Changing a nanobody against the transcriptional repressor SdpR

Target, bacterial SdpR: MNEVFKALSDPTRRRIIQLLGHGERTAGELAASFDMTKPSMSHHFAVLKEAGLIVSRREGQQIFYALNTTVMEDVLARIWDLFGGAESKGRSDT

Starting nanobody, numbered sequentially rather than by an antibody scheme: QVQLVESGGGLVQAGGSLRLSCAASGIIDSFAFMAWYRQDPGKQRALVARIFKNGRTDYDDSVKGRFTISRDNAKNTVHLQMNSLKPEDTAVYYCNAYYLHEFTGYWGQGTQVTVSS

Predicted complex (target, then binder):
């Protein structure tokens, strides 16, 4: 879990996760979304892969990234449980 | 925008059953999970049951064997079958869904469940 929190501590990596929530993306598509070079983005991809949050496949000259959906579901549920539904007014206020 | 609509609450005698339903509308193909929470007066909402997109479920220990969460694959609907109800199950029950795209959970308006002794 510490590796996951470290991976998600960076706003760029959180945005990568959000984009991949809509479906698979190429490395080029992701880099273009952040106005970053491919080498700069490769570090972020490596950190996310090492944490188990994304997977990759090569097709020809392109690399495609996708969420590891099972891992992401567990992570999101644990984060939600830790913060008691951060989006909600989980406390009873009068 | 995501909207959650609960139904099926009401008054029931101890030992009885209720079936809660929660229908989600809007963009919903990215939900990580849907869940039922309960809230007692003056307390924080507590998890009752959760169902993940892949069908895995989690239950609070106090309801295991009595409550069953399920998902209707053809509809964006989750159900909570509540059997062997006890007066202690009396609470407001809330539907919850977590939407990955915004890292945001959504709540329904709540439905009252009252179990009379």
């Amino acid at each position: 879990m510490n590796e996951v929190f470290k991976a998600l501590s960076d706003p760029t990596r959180r945005r990568i996760i959000q984009l991949l929530g809509h479906g698979e993306r190429t490395a080029g598509e992701l880099a273009a979304s952040f106005d970053m070079t491919k080498p700069s983005m490769s570090h972020h991809f490596a950190v996310l892969k090492e944490a188990g949050l994304i997977v990759s496949r090569r097709e020809g000259q392109q690399i495609f990234y996708a969420l590891n959906t099972t891992v992401m579901e567990d992570v999101l549920a644990r984060i939600w449980d830790l913060f008691g539904g951060a989006e909600s007014k989980g406390r009873s206020d009068t | 925008q995501v909207q959650l609509v609960e139904s099926g609450g009401g008054l029931v005698q101890a030992g009885g059953s209720l079936r809660l339903s929660c229908a989600a509308s809007g963009i919903i193909d990215s939900f990580a999970f849907m869940a039922w929470y309960r809230q007692d007066p003056g307390k924080q909402r507590a998890l009752v049951a959760r169902i993940f997109k892949n069908g895995r479920t989690d239950y609070d220990d106090s309801v295991k064997g009595r409550f069953t969460i399920s998902r209707d694959n053809a509809k964006n609907t989750v159900h909570l079958q509540m059997n062997s109800l006890k007066p202690e199950d009396t609470a407001v029950y809330y539907c919850n869904a977590y939407y990955l795209h915004e890292f945001t959970g959504y709540w329904g308006q709540g439905t009252q469940v009252t179990v009379s002794s």

All structures and outcomes here were computed from predictions of the binding interface, and none was measured.

Trial 1 made S30N and F33M, which the calculation strongly disfavored against the starting design, the initial baseline. In CDR1, Ser30 had only grazed the target's Gly21, while Phe33 lay against its Leu76, Ala77 and Trp80. The variant could not be placed reliably. Flexible methionine may cover that hydrophobic patch less well than a ring, though the two changes were not separated.

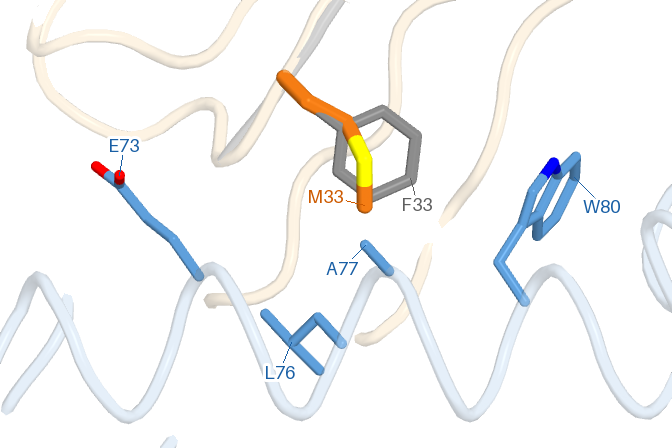
F33M overlaid on the earlier pose near the target's Glu73, Leu76, Ala77 and Trp80, with the old side chain gray, the new one orange and target residues blue. In every panel, a dashed line is a polar contact in that particular model; the discussion ignores those that don't recur across predictions.

Trial 2, K53R with F103H, was expected to hurt. Lys53 in CDR2 had hardly reached the target's Glu73, but Phe103 in CDR3 nestled among its Arg14, Ile17, Gln18 and Leu76. The new pose was uncertain. Histidine is smaller and more polar than phenylalanine, so it plausibly suited those nonpolar surfaces less well.

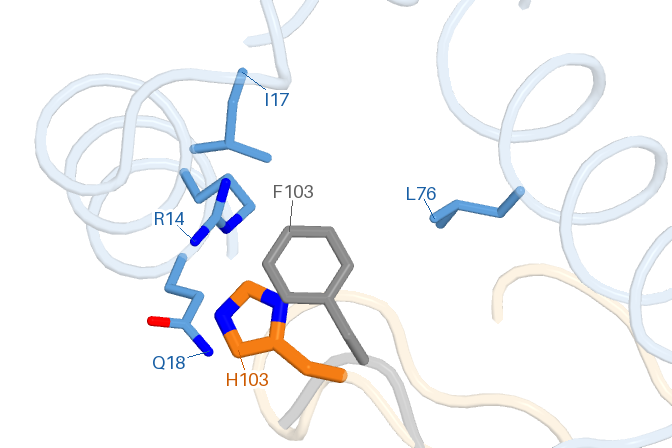
F103H overlaid on the earlier pose, with the target's Arg14, Ile17, Gln18 and Leu76.

Trial 3 combined A32R and N96H and was heavily disfavored. Ala32 in CDR1 had touched the target's Leu76, and Asn96 in CDR3 its Trp80. No dependable model of the complex emerged. Both replacements were bulkier, and arginine added a charge beside a leucine, so either crowding or polarity could have been responsible.

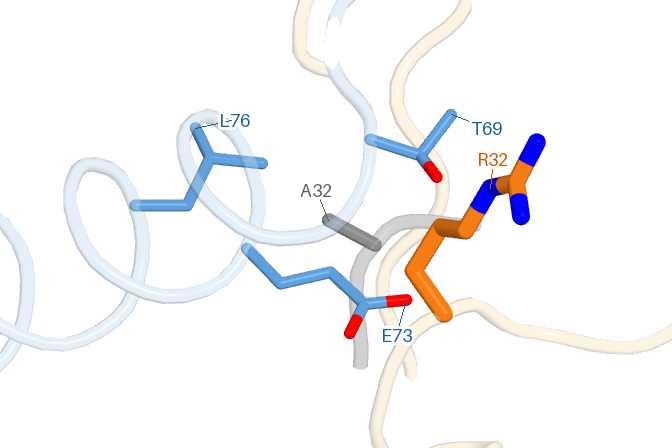
A32R with the target's Thr69, Glu73 and Leu76.

In trial 4, A32L and D58K were favored, and the pair became the baseline. Leu32 kept alanine's contact with the target's Leu76 and also reached Glu73. Position 58 in CDR2 made no lasting contact with either side chain. Elsewhere, the binder's Asn54 gained a hydrogen bond and Arg56 a salt bridge to Glu73, while its framework Tyr37 lost a hydrogen bond to the target's Trp80. Leucine may have filled spare room, but the charge reversal at 58 could also have suited this acidic target surface.

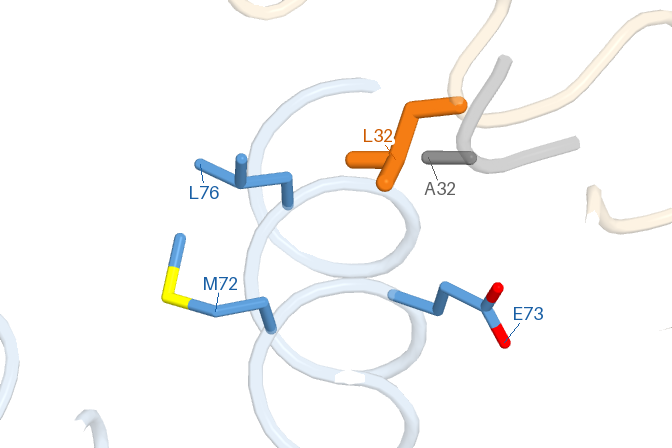
A32L with the target's Met72, Glu73 and Leu76.

The calculation disfavored trial 5, D29S plus T104G. Asp29 in CDR1 had hydrogen-bonded to the target's His22, and serine made no steady contact. In CDR3, Thr104 had brushed the target's Trp80 and Lys89, whereas glycine brushed only Trp80. The cost could have come from the missing bond or a looser loop.

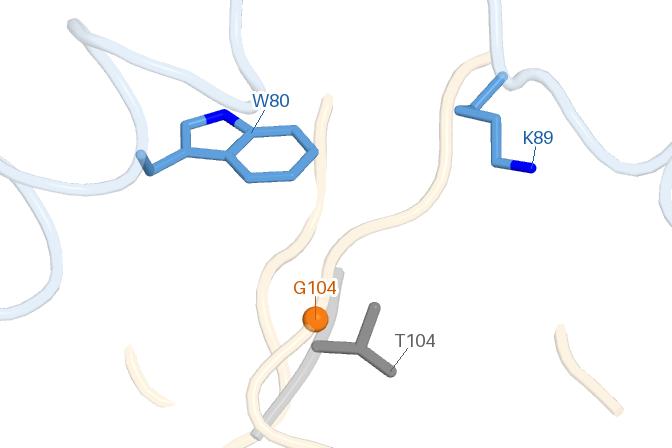
T104G with the target's Trp80 and Lys89.

Trial 6 introduced Y98M and F103W, both in CDR3, and was expected to hurt considerably. Tyr98 had spanned the target's Leu76 and Trp80, but methionine held only Trp80. Trp103 kept phenylalanine's partners, added the target's Leu8 and Met72, and hydrogen-bonded to the backbone of Arg14. Meanwhile, the binder's Asn54 and Arg56 lost their bonds to the target's Glu73. The larger ring may have shifted the binder, or the tyrosine may have been missed. More contacts at one position did not make a better interface.

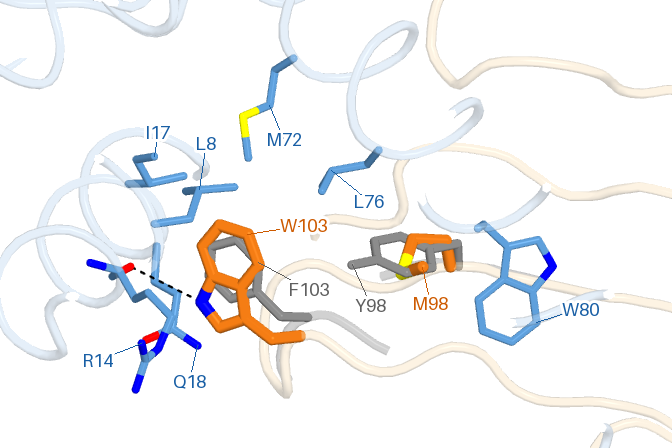
F103W and Y98M with the target's Leu8, Arg14, Ile17, Gln18, Met72, Leu76 and Trp80.

L32H, alone in trial 7, was strongly disfavored. Leu32 had rested against the target's Glu73 and Leu76, and with histidine the binder had no reliable placement. Together with the alanine, leucine and arginine variants, this suggested a position suited to a small or medium nonpolar side chain.

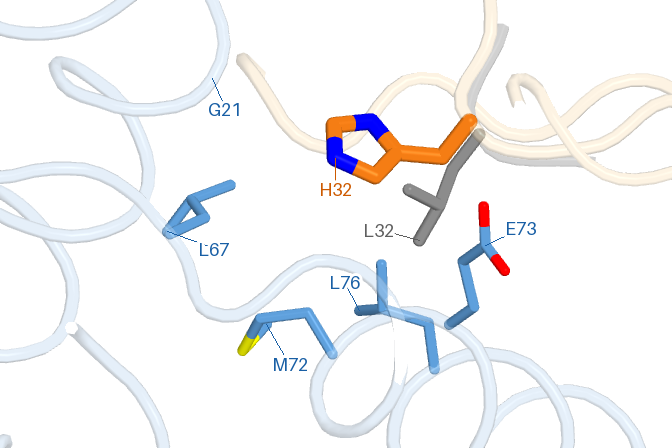
L32H with the target's Gly21, Leu67, Met72, Glu73 and Leu76.

Trial 8 paired F52Q with K53R in CDR2, and the calculation went heavily against it. Phe52 had covered the target's Glu73 and Ala77. Gln52 left Ala77, lay against Thr69 and Glu73, and hydrogen-bonded to Glu73 and the Thr69 backbone. Arg53 bonded to the backbone of the target's Gly21, replacing lysine's faint touch on Glu73. However, the binder's Phe33 lost the target's Leu76, and Arg56 lost its bridge to Glu73. The new hydrogen bonds apparently could not repay those losses, perhaps because polar groups must shed water to form them.

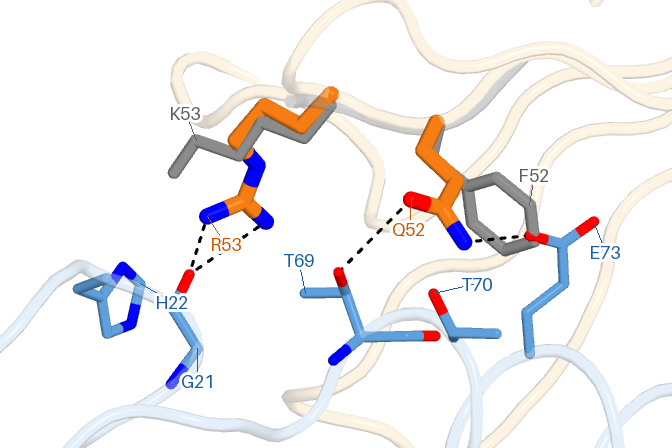
F52Q and K53R, with the old binder overlaid on the new pose, beside the target's Gly21, His22, Thr69, Thr70 and Glu73.

Trial 9, R50K with F52H, was also predicted to hurt badly. Arg50 in CDR2 had lain over the target's Ala77 and formed a salt bridge with Asp81, while Phe52 covered Glu73 and Ala77. The variant's pose was unresolved. Lysine keeps the charge but lacks arginine's broad, flat tip, and histidine again put a polar group at 52. Either could have spoiled the fit around Ala77.

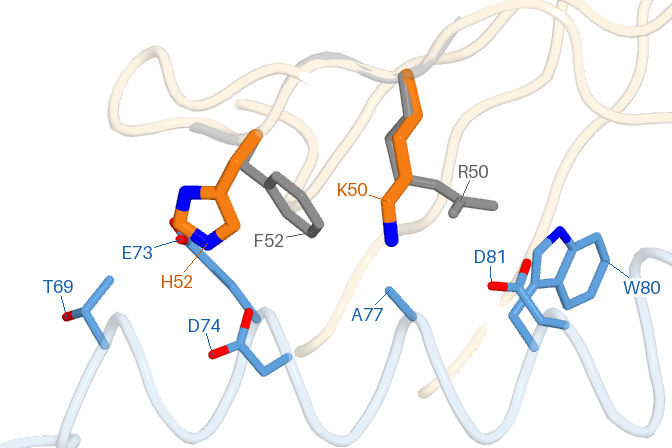
R50K and F52H overlaid on the earlier pose, with the target's Glu73, Asp74, Ala77, Trp80 and Asp81.

Trial 10 tested R56K alone, and it was disfavored. Arg56 had bridged both Glu73 and Asp74 of the target, whereas lysine held only Asp74. The binder's Tyr37 regained its hydrogen bond to the target's Trp80, but that was not enough. Arginine's branched tip probably spans neighboring carboxylates better than lysine's amine.

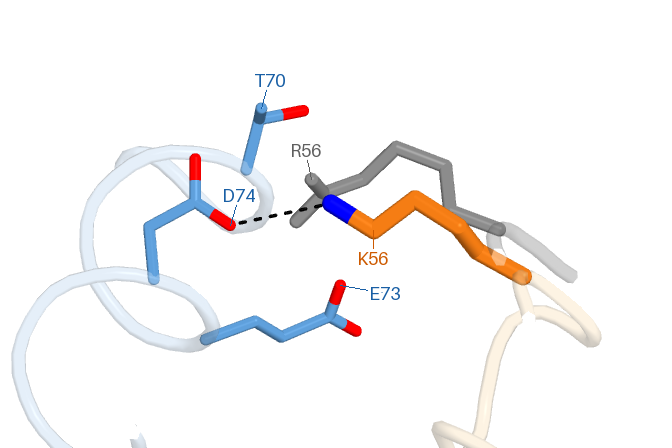
R56K with the target's Thr70, Glu73 and Asp74.

Trial 11 made H101D and T104G, which were expected to help and were carried into the baseline. In CDR3, Asp101 preserved histidine's backbone hydrogen bond to the target's Gln18 and added a bond to His22, a natural partner for a carboxylate. Gly104 again gave up threonine's slight contact with the target's Lys89, and the binder's Phe33 slipped off the target's Leu76. The His22 bond was a plausible source of the gain, although H101D was not tested alone.

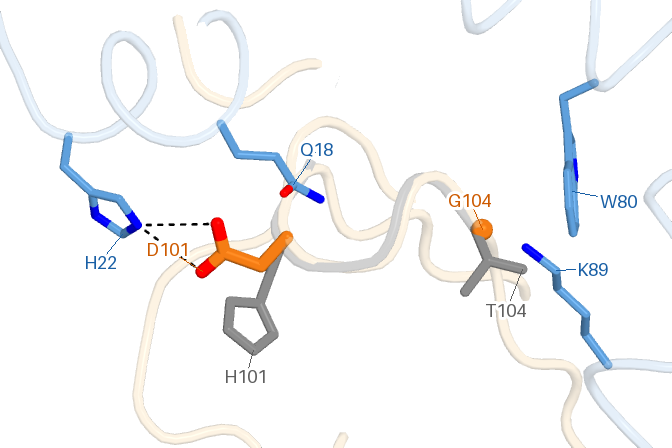
H101D and T104G with the target's Gln18, His22, Trp80 and Lys89.

E102Q and G104P, in trial 12, were strongly disfavored. Glu102 had only skimmed the target's Gln18, and Gly104 its Trp80, so the old contacts did not explain why the pose became uncertain. Proline restricts the backbone and might have distorted CDR3 right next to Phe103.

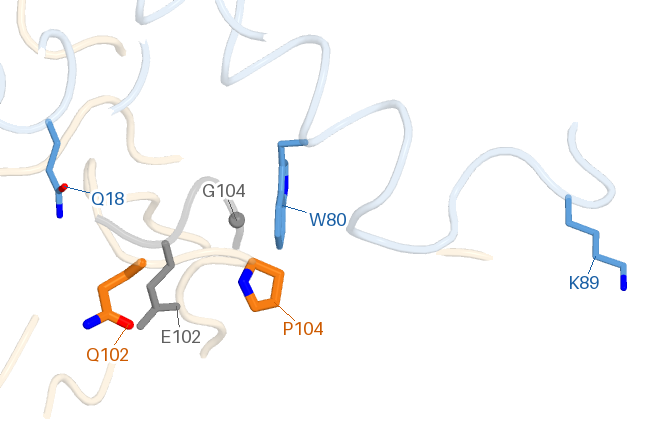
G104P and E102Q with the target's Gln18, Trp80 and Lys89.

In trial 13, R56L was expected to hurt severely. Leucine cannot form arginine's salt bridges with the target's Glu73 and Asp74, and no trustworthy pose was found. The series suggested that positive charge mattered here: arginine fared best, lysine worse, and the uncharged side chain far worse than arginine.

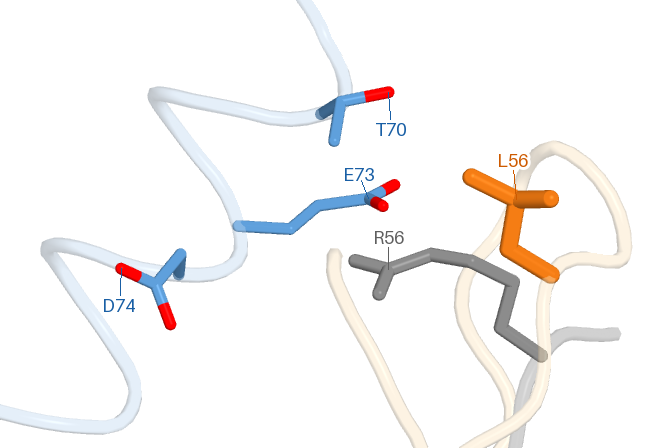
R56L with the target's Thr70, Glu73 and Asp74.

Trial 14 brought together K53R and G105Y, and the calculation disfavored it by a wide margin. Lys53 had no steady partner in this baseline, while Gly105 in CDR3 lightly touched the target's Trp80 and Lys89. The variant could not be positioned with confidence. Tyrosine may have lacked room or prevented a bend that glycine allowed. K53R had only appeared alongside other changes, so its own effect stayed unknown.

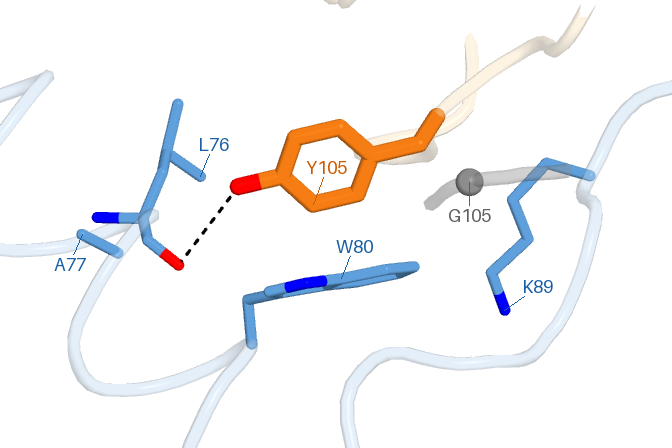
G105Y with the target's Leu76, Ala77, Trp80 and Lys89.

Trial 15 changed CDR1 with S30D and F33W, a pair that was favored and joined the baseline. Trp33 kept phenylalanine's contacts with the target's Ala77 and Trp80 and recovered Leu76. Asp30 grazed the target's His22, where serine had no steady contact. The hydrogen bond to Trp80 from the binder's Asn96 disappeared, and the one from Tyr37 returned. The broader ring probably covered the hydrophobic patch better, though Asp30 may have shared the credit.

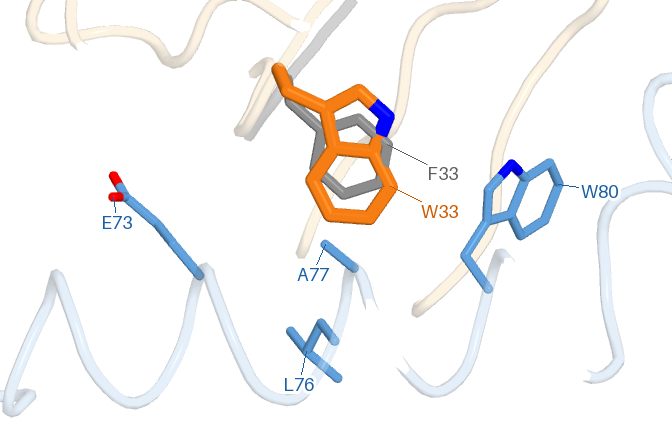
F33W with the target's Glu73, Leu76, Ala77 and Trp80.

For trial 16, the single change N54S was expected to help, and it was kept in the baseline. By then, Asn54 in CDR2 made only marginal contact with the target's Glu73. Serine hydrogen-bonded to it through both backbone and side chain, and the binder's Asp29 also settled against the target's His22. The shorter side chain likely let the loop present its backbone NH and hydroxyl to the carboxylate together.

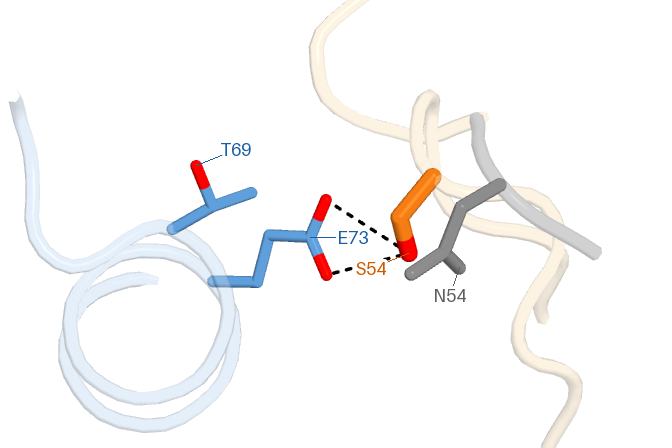
N54S with the target's Thr69 and Glu73.

Trial 17, D29S alone, came out about neutral, so the baseline kept Asp29. Serine lost aspartate's contact with the target's His22 at no evident cost, perhaps because the binder's Asp101 now engaged that residue. This hinted that T104G contributed to the setback in trial 5, but the baselines differed too much to be sure.

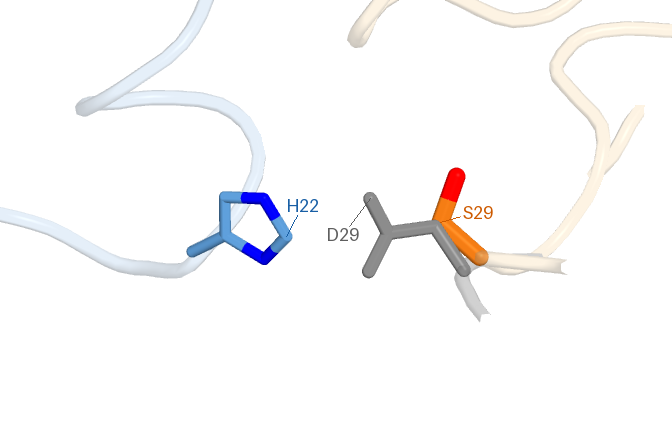
D29S with the target's His22.

The best design overall came from trial 16 and carried S30D, A32L, F33W, N54S, D58K, H101D and T104G. The calculation favored it greatly over the start, and its interface was predicted with confidence.

Final nanobody: QVQLVESGGGLVQAGGSLRLSCAASGIIDDFLWMAWYRQDPGKQRALVARIFKSGRTKYDDSVKGRFTISRDNAKNTVHLQMNSLKPEDTAVYYCNAYYLDEFGGYWGQGTQVTVSS

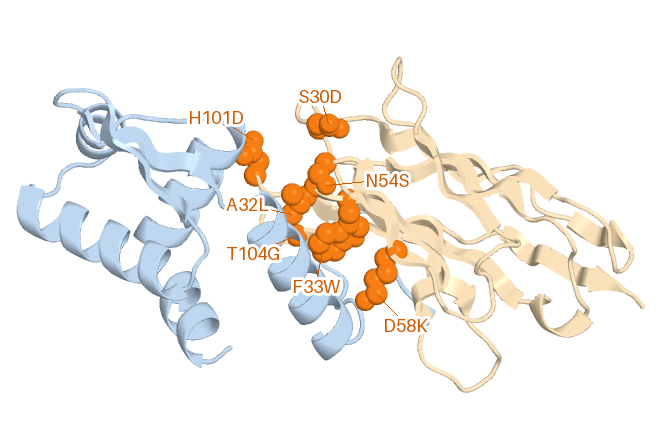
The whole final complex, with the target pale blue, the binder pale orange and side chains that differ from the start as orange spheres.

The predictions favored a binder that covered the target's helical patch of Leu76, Ala77 and Trp80 with nonpolar and aromatic side chains. Leu32, Trp33, Phe52 and Tyr98 did this, with Asn96 and the framework's Tyr37 and Trp107 also meeting Trp80. The binder's Leu100 and Phe103 extended the coverage to the target's Ile17, with Phe103 also reaching Arg14, Gln18 and Leu76.

Around that core, the predictions favored matching polar partners. The target's Glu73 and Asp74 were best served by arginine at binder position 56, with a small hydrogen bond donor, serine, at 54. The target's Asp81 paired with the binder's Arg50. At the other edge, the binder's Asp101 bonded to the target's His22 and Gln18, while Asp29 appeared dispensable.

The clearest things to avoid, each tested alone, were histidine at binder position 32 and lysine or leucine at 56. Paired changes also argued, less directly, against arginine at 32, polar residues at 52 or 103, methionine at 33 or 98, proline at 104 and bulk at 105. Extra contacts were not favored when they came at the expense of both the hydrophobic coverage and the salt bridge to the target's Glu73.